# Designing a minibinder against a peptidylprolyl isomerase

The target is a peptidylprolyl isomerase from an Actinomycetes bacterium, possibly a single domain of it, and the binder has 63 residues.

Target sequence: MVGQKVGARILVSADVTEQQGTWILFVFDITDAQDIPTSASGTPVTPPAGLPVVTVVDGVPTITPPTGTPPTTLVSQVLIKGNGPVITSGQTVLMQYTGMIWASGKVFDSSWGGAPVEFPVGVGQVIPGFDEGLVGQTIGSRVLLVIPPEKGYGTDGNAQAGIAGTDTLIFVVDLLLAS

Starting design: QRTRDVPVFARDDSGRLKLIRLRAYEFSDHEGIFERLLDELKKRPFRSLDDLFDFIREFVRSQ

The two are predicted to dock like this:
Amino acid sequence: MVGQKVGARILVSADVTEQQGTWILFVFDITDAQDIPTSASGTPVTPPAGLPVVTVVDGVPTITPPTGTPPTTLVSQVLIKGNGPVITSGQTVLMQYTGMIWASGKVFDSSWGGAPVEFPVGVGQVIPGFDEGLVGQTIGSRVLLVIPPEKGYGTDGNAQAGIAGTDTLIFVVDLLLAS
Amino acid sequence: QRTRDVPVFARDDSGRLKLIRLRAYEFSDHEGIFERLLDELKKRPFRSLDDLFDFIREFVRSQ
């Protein structure tokens, strides 16, 4: 039924000012419609011990705050192995993610609860740990990233997000589509 | 007039989430309503195509 709506057009117009009779006129055409998974889908993978534990709460991957010292190198650990195409540098990837600071256990960012987000991967437009950790993964995967400071925001950190220059970051990322 | 391509998430009649590509045309605008509408369309999935269209109409009407 959605395919029957490709090519549909809506027109909206309104007088938005009483004093001047100012009218707006917008037109919208549906030019394409494609399926999007809501989350990762594939074969579960048991990660090695010592990594942050991820559980699903109400459909949302949730990071249990870790204890102990973080890894000093980038970790890119598959938690669900998707059956989709391999991500290559330069692709735009539609994803859902949650980010946590290792030391505090504070979630500093999450896309869950909203629309999936698109990021170009492998081209230096996101932190290096994202680029390095996601290129080569398959669509459909859930990936746990543990990102040391030098592959995150570096020694400057990110004060707006409460990230210190020594902070290791944890991400759990569901890779939904690639362009 | 201006033309924009806007990705929007909406569910179909069967409840499956879709990426809808909208071609948006601005023929006449006032105080940035067009850009604000496009920004709002990106923020969350719509429960149906009718929900999407109703949102667009209501957003414009409420300005």

The binder's second strand pairs with the target through backbone hydrogen bonds, from binder L17 opposite target I36 to binder Y25 opposite target V27. The following loop continues the pairing, while the binder's two helices cover hydrophobic target residues, including I10, V12, I24, F26, F28 and I30.

All structures and binding outcomes here are computed, not measured. Each design mutates the running best, initially the starting design. Residues belong to the binder unless marked as the target's.

## R21K + F27T

Would R21K + F27T strengthen the binder's grip?

Result: No, predicted binding stays roughly where it was. On the second strand, K21 keeps arginine's backbone bonds to target T31 and D32. In the loop, T27 still bonds to target L25 but loses phenylalanine's packing on target L25 and V27, which appears dispensable. Neither mutation is kept.

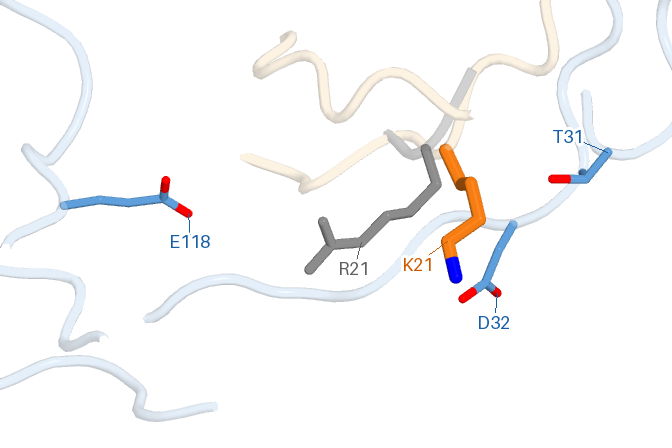
R21K near target T31, D32 and E118, with the old side chain gray, the new one orange and target residues blue. Throughout, dashed lines are the polar contacts of just the one model drawn; a bond that most other predictions lack is treated as absent in the text.

## F27M + S28Y

Does the F27M + S28Y variant bind more tightly than the running best?

Result: No, it is predicted to bind about as tightly. Both loop positions retain their backbone bonds to target L25. M27 loses contact with target V27, while Y28 trades a hydrogen bond to target W23 for packing on target L25. The changes may offset each other, and neither is kept.

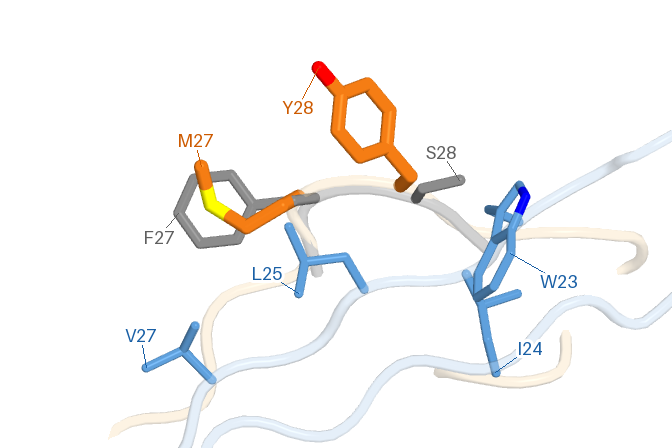
F27M and S28Y beside target W23, I24, L25 and V27.

## L22M + F34L

Does L22M + F34L compromise binding?

Result: No, it matches the running best in the prediction. M22 on the second strand still touches target I30, and L34 in the first helix still touches target F26. Both also reach target F28, though a few contacts fade elsewhere. These hydrophobic swaps seem tolerated but are not adopted.

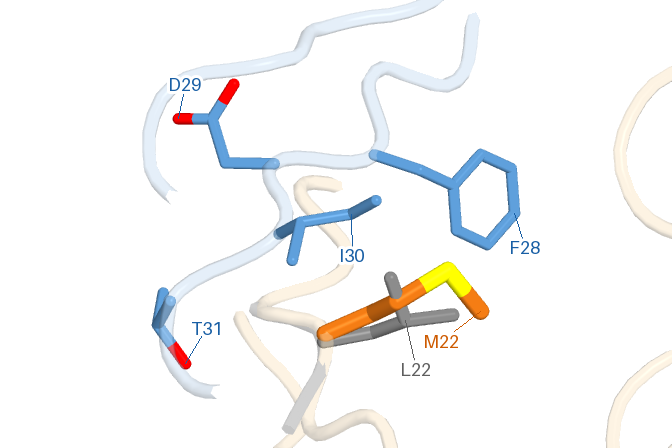
L22M near target F28, D29, I30 and T31.

## L49K

How would you describe the impact of L49K on binding?

Result: Negligible, the model suggests. This second-helix position stops touching target K5 but stays on target I30, plausibly through lysine's hydrocarbon stem. Neighbouring D50 gains a salt bridge to target K5. Leucine stays.

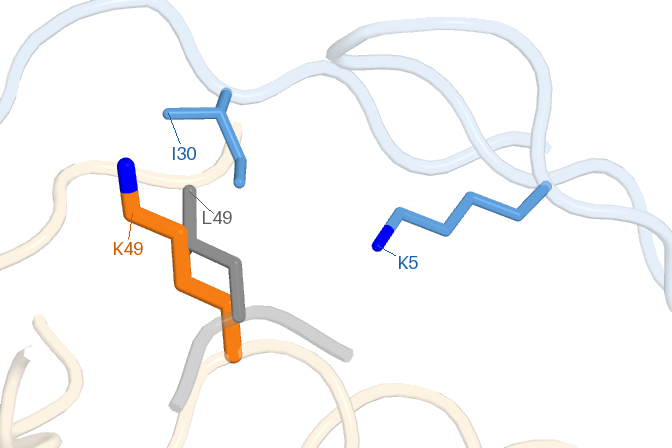
L49K with target K5 and I30.

## F34L + L49F

Would F34L + L49F tighten the binder's hold?

Result: No, the computed hold barely changes. L34 again touches target F26 and F28, and F49 covers target K5 and I30 just as leucine does. Position 49 appears to accept quite different long side chains. The starting design remains the running best.

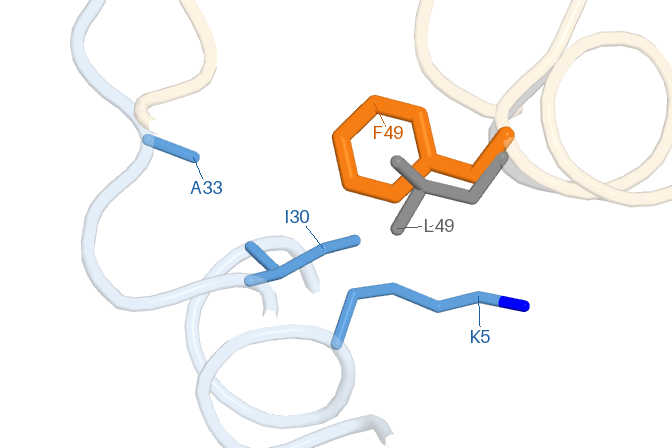
L49F beside target K5, I30 and A33.

## L22K + R44A

Does the L22K + R44A variant bind more tightly than the running best?

Result: No, it is predicted to bind far less tightly, and the model cannot place it reliably. Beforehand, L22 rests on target I30, whereas loop residue R44 only grazes target A115. Putting a charge against a hydrophobic patch is a plausible cause, but R44A cannot be excluded. Both are dropped.

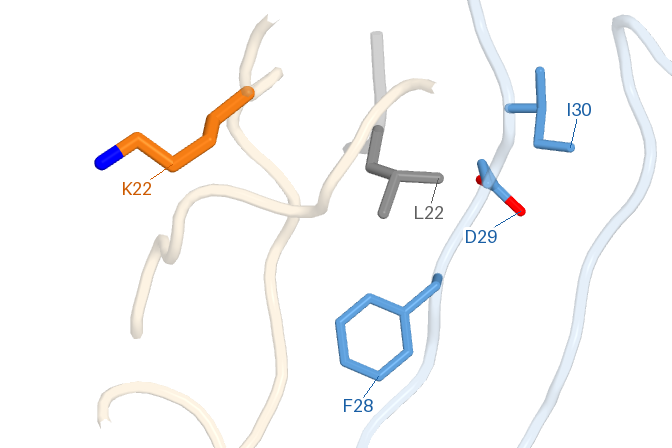
L22K, overlaid on the earlier design's pose, with target F28, D29 and I30.

## L19Y

Does L19Y compromise binding?

Result: No, predicted binding is on a par with the running best. On the second strand, tyrosine preserves leucine's backbone bond to target Q34 and its packing on target Q34 and I36. Its hydroxyl adds a hydrogen bond to target E118, without evident benefit. The mutation is set aside.

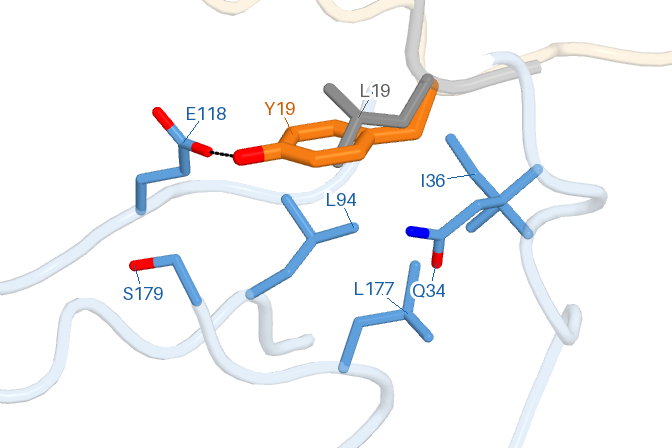
L19Y among target Q34, I36, L94, E118, L177 and S179.

## E26D

What is the impact of E26D on binding?

Result: Most likely negligible, by the prediction. At the end of the second strand, glutamate only brushes target L25 and F26, while the shorter aspartate rests against target F26. Nearby S28 loses its hydrogen bonds to the target, perhaps cancelling any gain. The running best stands.

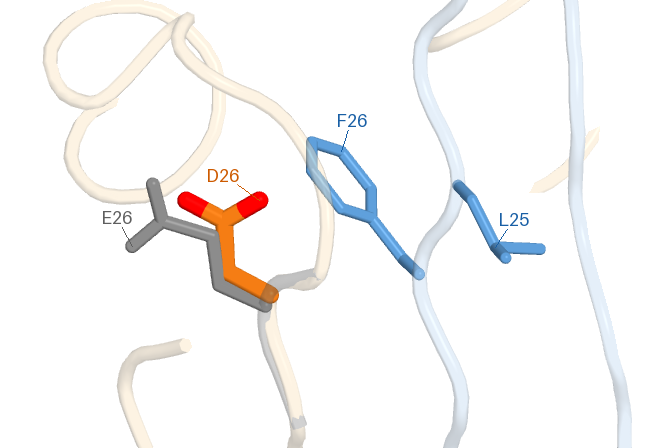
E26D next to target L25 and F26.

## I20T

Would I20T strengthen the binder's grip?

Result: No, the expected grip is about the same. Isoleucine on the second strand touches target V2, I30 and A33, and the smaller, more polar threonine retains only target I30. The other two contacts seem to matter little. I20T is not carried forward.

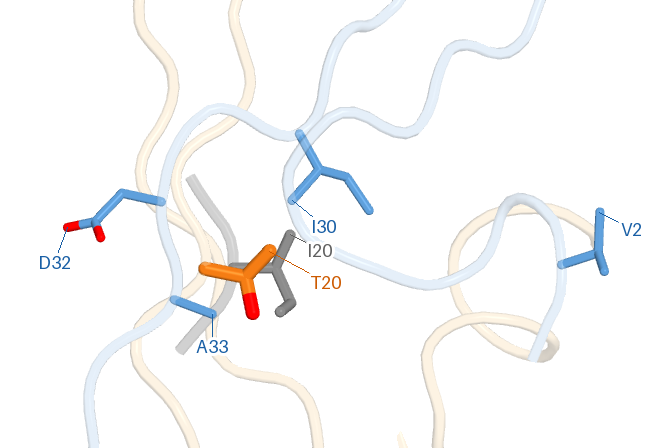
I20T with target V2, I30, D32 and A33.

## F9Q + L19Y

Does the F9Q + L19Y variant bind more tightly than the running best?

Result: Yes, it is predicted to bind more tightly. On the first strand, Q9 keeps phenylalanine's contact with target I36, leaves target L94 and hydrogen-bonds to the backbone of target P116. Y19 bonds to target E118 and now lies against target I36, L94, E118 and L177.

Since L19Y alone makes no clear difference, F9Q matters here, perhaps by clearing room for the tyrosine ring. Whether it would help without Y19 is untested. This pair becomes the running best.

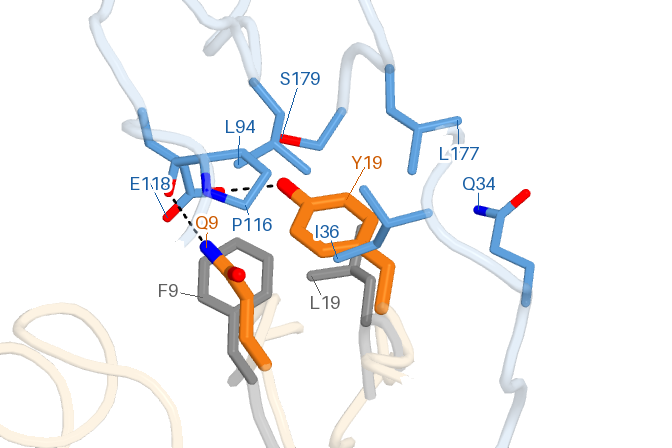
F9Q and L19Y among target Q34, I36, L94, P116, E118, L177 and S179.

## Q9V + D13L

Does Q9V + D13L compromise binding?

Result: Yes, predicted binding suffers. V9 still touches target I36, but its nonpolar side chain cannot hydrogen-bond to target P116. In the loop between the strands, L13 loses aspartate's contact with target M1, and D12 and I20 slip off target V2. Either mutation could be responsible, and both are dropped.

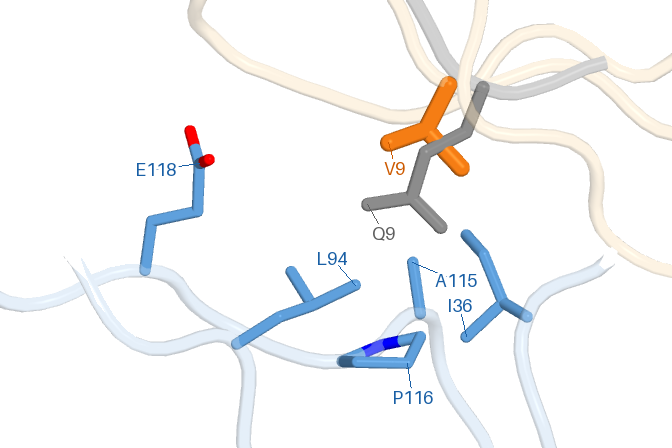
Q9V near target I36, L94, A115, P116 and E118.

## P7K + E26D

How would you describe the impact of P7K + E26D on binding?

Result: Positive, according to the model. Proline on the first strand scarcely reaches target E118, whereas K7 forms a salt bridge with it and a hydrogen bond to target S179. D26 again meets target F26. Elsewhere, R21 gains a salt bridge to target D32, and Q9 loses its bond to target P116.

The neutral outcome of E26D alone points toward position 7, although that comparison uses a different background. Both mutations enter the running best.

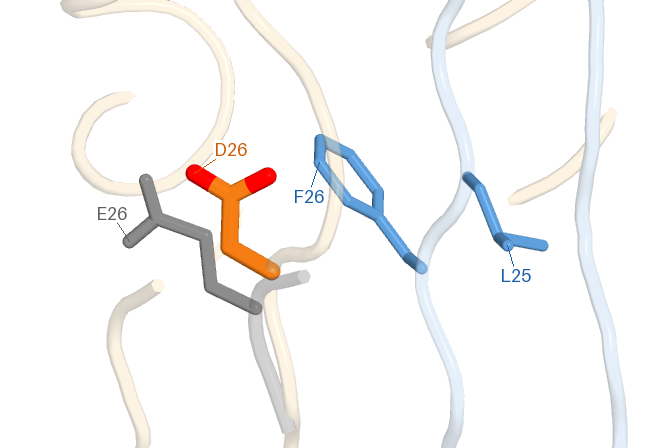
E26D alongside target L25 and F26.

## A24S + F53I

Would A24S + F53I strengthen how the binder grips the target?

Result: No, it weakens the predicted grip. S24 on the second strand still touches target F28, but brings a polar hydroxyl to that aromatic surface. I53 in the second helix holds target I10 yet loses phenylalanine's reach to target F28. The K7 and R21 salt bridges also disappear. Poorer hydrophobic packing may contribute, and neither mutation is kept.

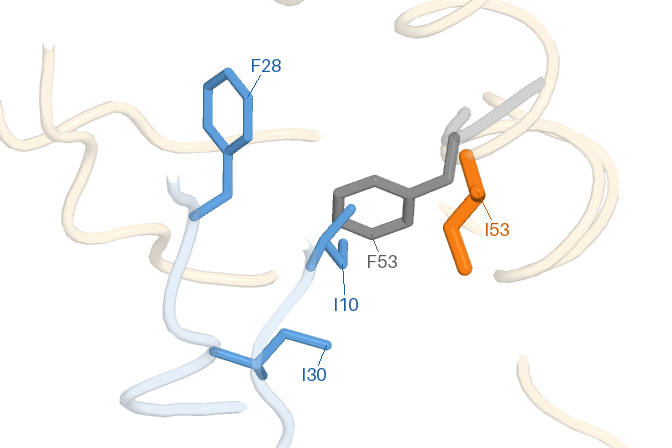
F53I with target I10, F28 and I30.

## F34E + P45E

Does the F34E + P45E variant bind more tightly than the running best?

Result: No, less tightly in the prediction. E34 still meets target F26, and E45, in the loop between the helices, still meets target A115, so these contacts alone do not explain the decline. Both now set a charge against a nonpolar residue, which may be costly, and R21 loses its salt bridge. The pair is discarded.

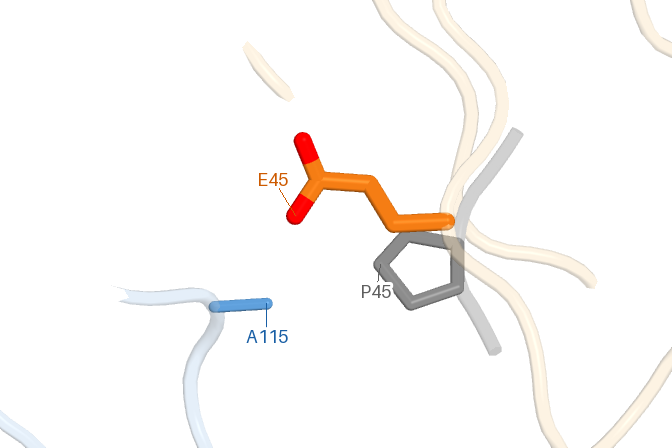
P45E beside target A115.

## Y25I + D26L

Does Y25I + D26L compromise binding?

Result: Yes, modelled binding is weaker. On the second strand, I25 retains the backbone bond and packing with target V27 but lacks tyrosine's hydrogen bond to target D29. L26 touches target F26, as aspartate does. The lost bond is an incomplete explanation, since it also vanishes with L49K at no clear cost. R21's salt bridge and F53's contact with target F28 go too. Neither mutation is kept.

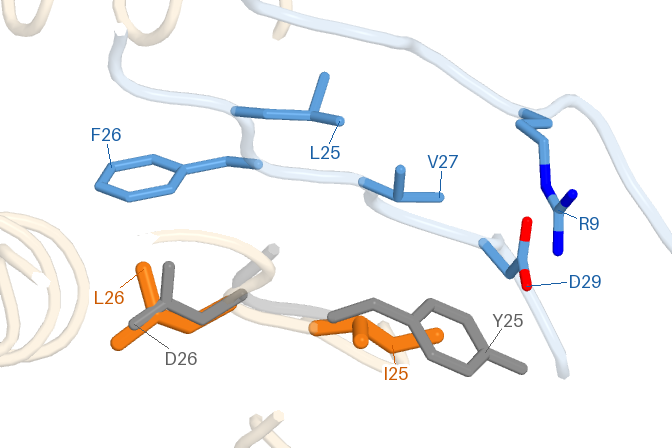
Y25I and D26L near target R9, L25, F26, V27 and D29.

## H30Y + Q63S

What is the impact of H30Y + Q63S on binding?

Result: Negligible, most likely, in the model. Loop residue Y30 keeps histidine's contact with target V16 and exchanges target T22 for target I24. At the binder's end, S63 loses glutamine's faint contact with target V16 and I24. This edge seems permissive, and the running best is unchanged.

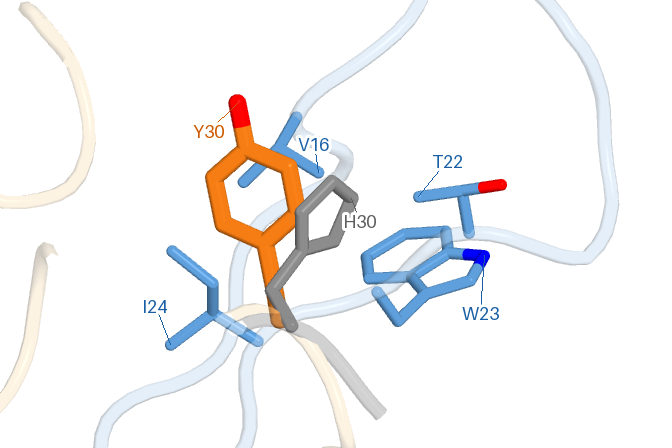
H30Y with target V16, T22, W23 and I24.

## K7G

Would K7G strengthen the binder's grip?

Result: Yes, it is predicted to strengthen binding. Glycine gives up lysine's salt bridge to target E118 and hydrogen bond to target S179. Meanwhile, Q9 regains its bond to target P116, Y19 settles against target E118, and K18 against target D35.

Lysine's bonds are therefore not required. Both lysine and glycine relieve proline's backbone constraint, and glycine may also leave its neighbours more room. K7G is carried forward.

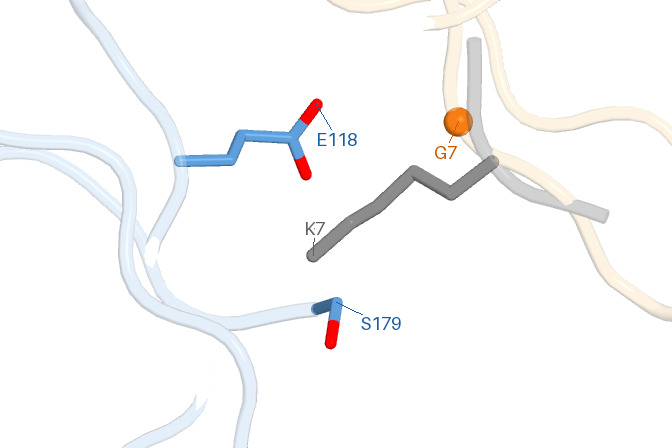
K7G near target E118 and S179.

## The overall best design

The best design carries P7G + F9Q + L19Y + E26D. It is predicted to bind far better than the starting design, with a confidently modelled interface.

Final sequence: QRTRDVGVQARDDSGRLKYIRLRAYDFSDHEGIFERLLDELKKRPFRSLDDLFDFIREFVRSQ

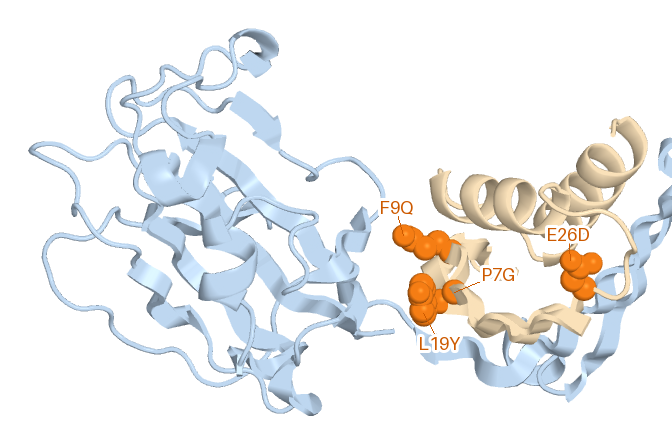
The final complex, with the target pale blue, the binder pale orange and side chains that differ from the start as orange spheres.

## What this target wants

The predictions favor a continuous strand pairing from binder positions 17 to 27, backed by hydrophobic packing on target I10, V12, I24, F26, F28 and I30. Binder L22, A24, I33, F34, L37, F53, I56 and V60 supply much of that cover. Methionine at 22 and leucine at 34 are tolerated, and positions 27, 28, 30 and 49 accept some variety.

Around target L94, P116 and E118, the favored arrangement combines a tyrosine at 19 that packs and hydrogen-bonds, a polar glutamine at 9 and a small glycine at 7. The best design also keeps Y25 and D26, though the aspartate's own benefit is unproven.

The predictions argue against charges at 22, 34 or 45, polarity at 24, a smaller side chain at 53, and the aliphatic replacements tried at 9, 13, 25 and 26. Each warning comes from a pair of mutations, so the individual blame remains uncertain.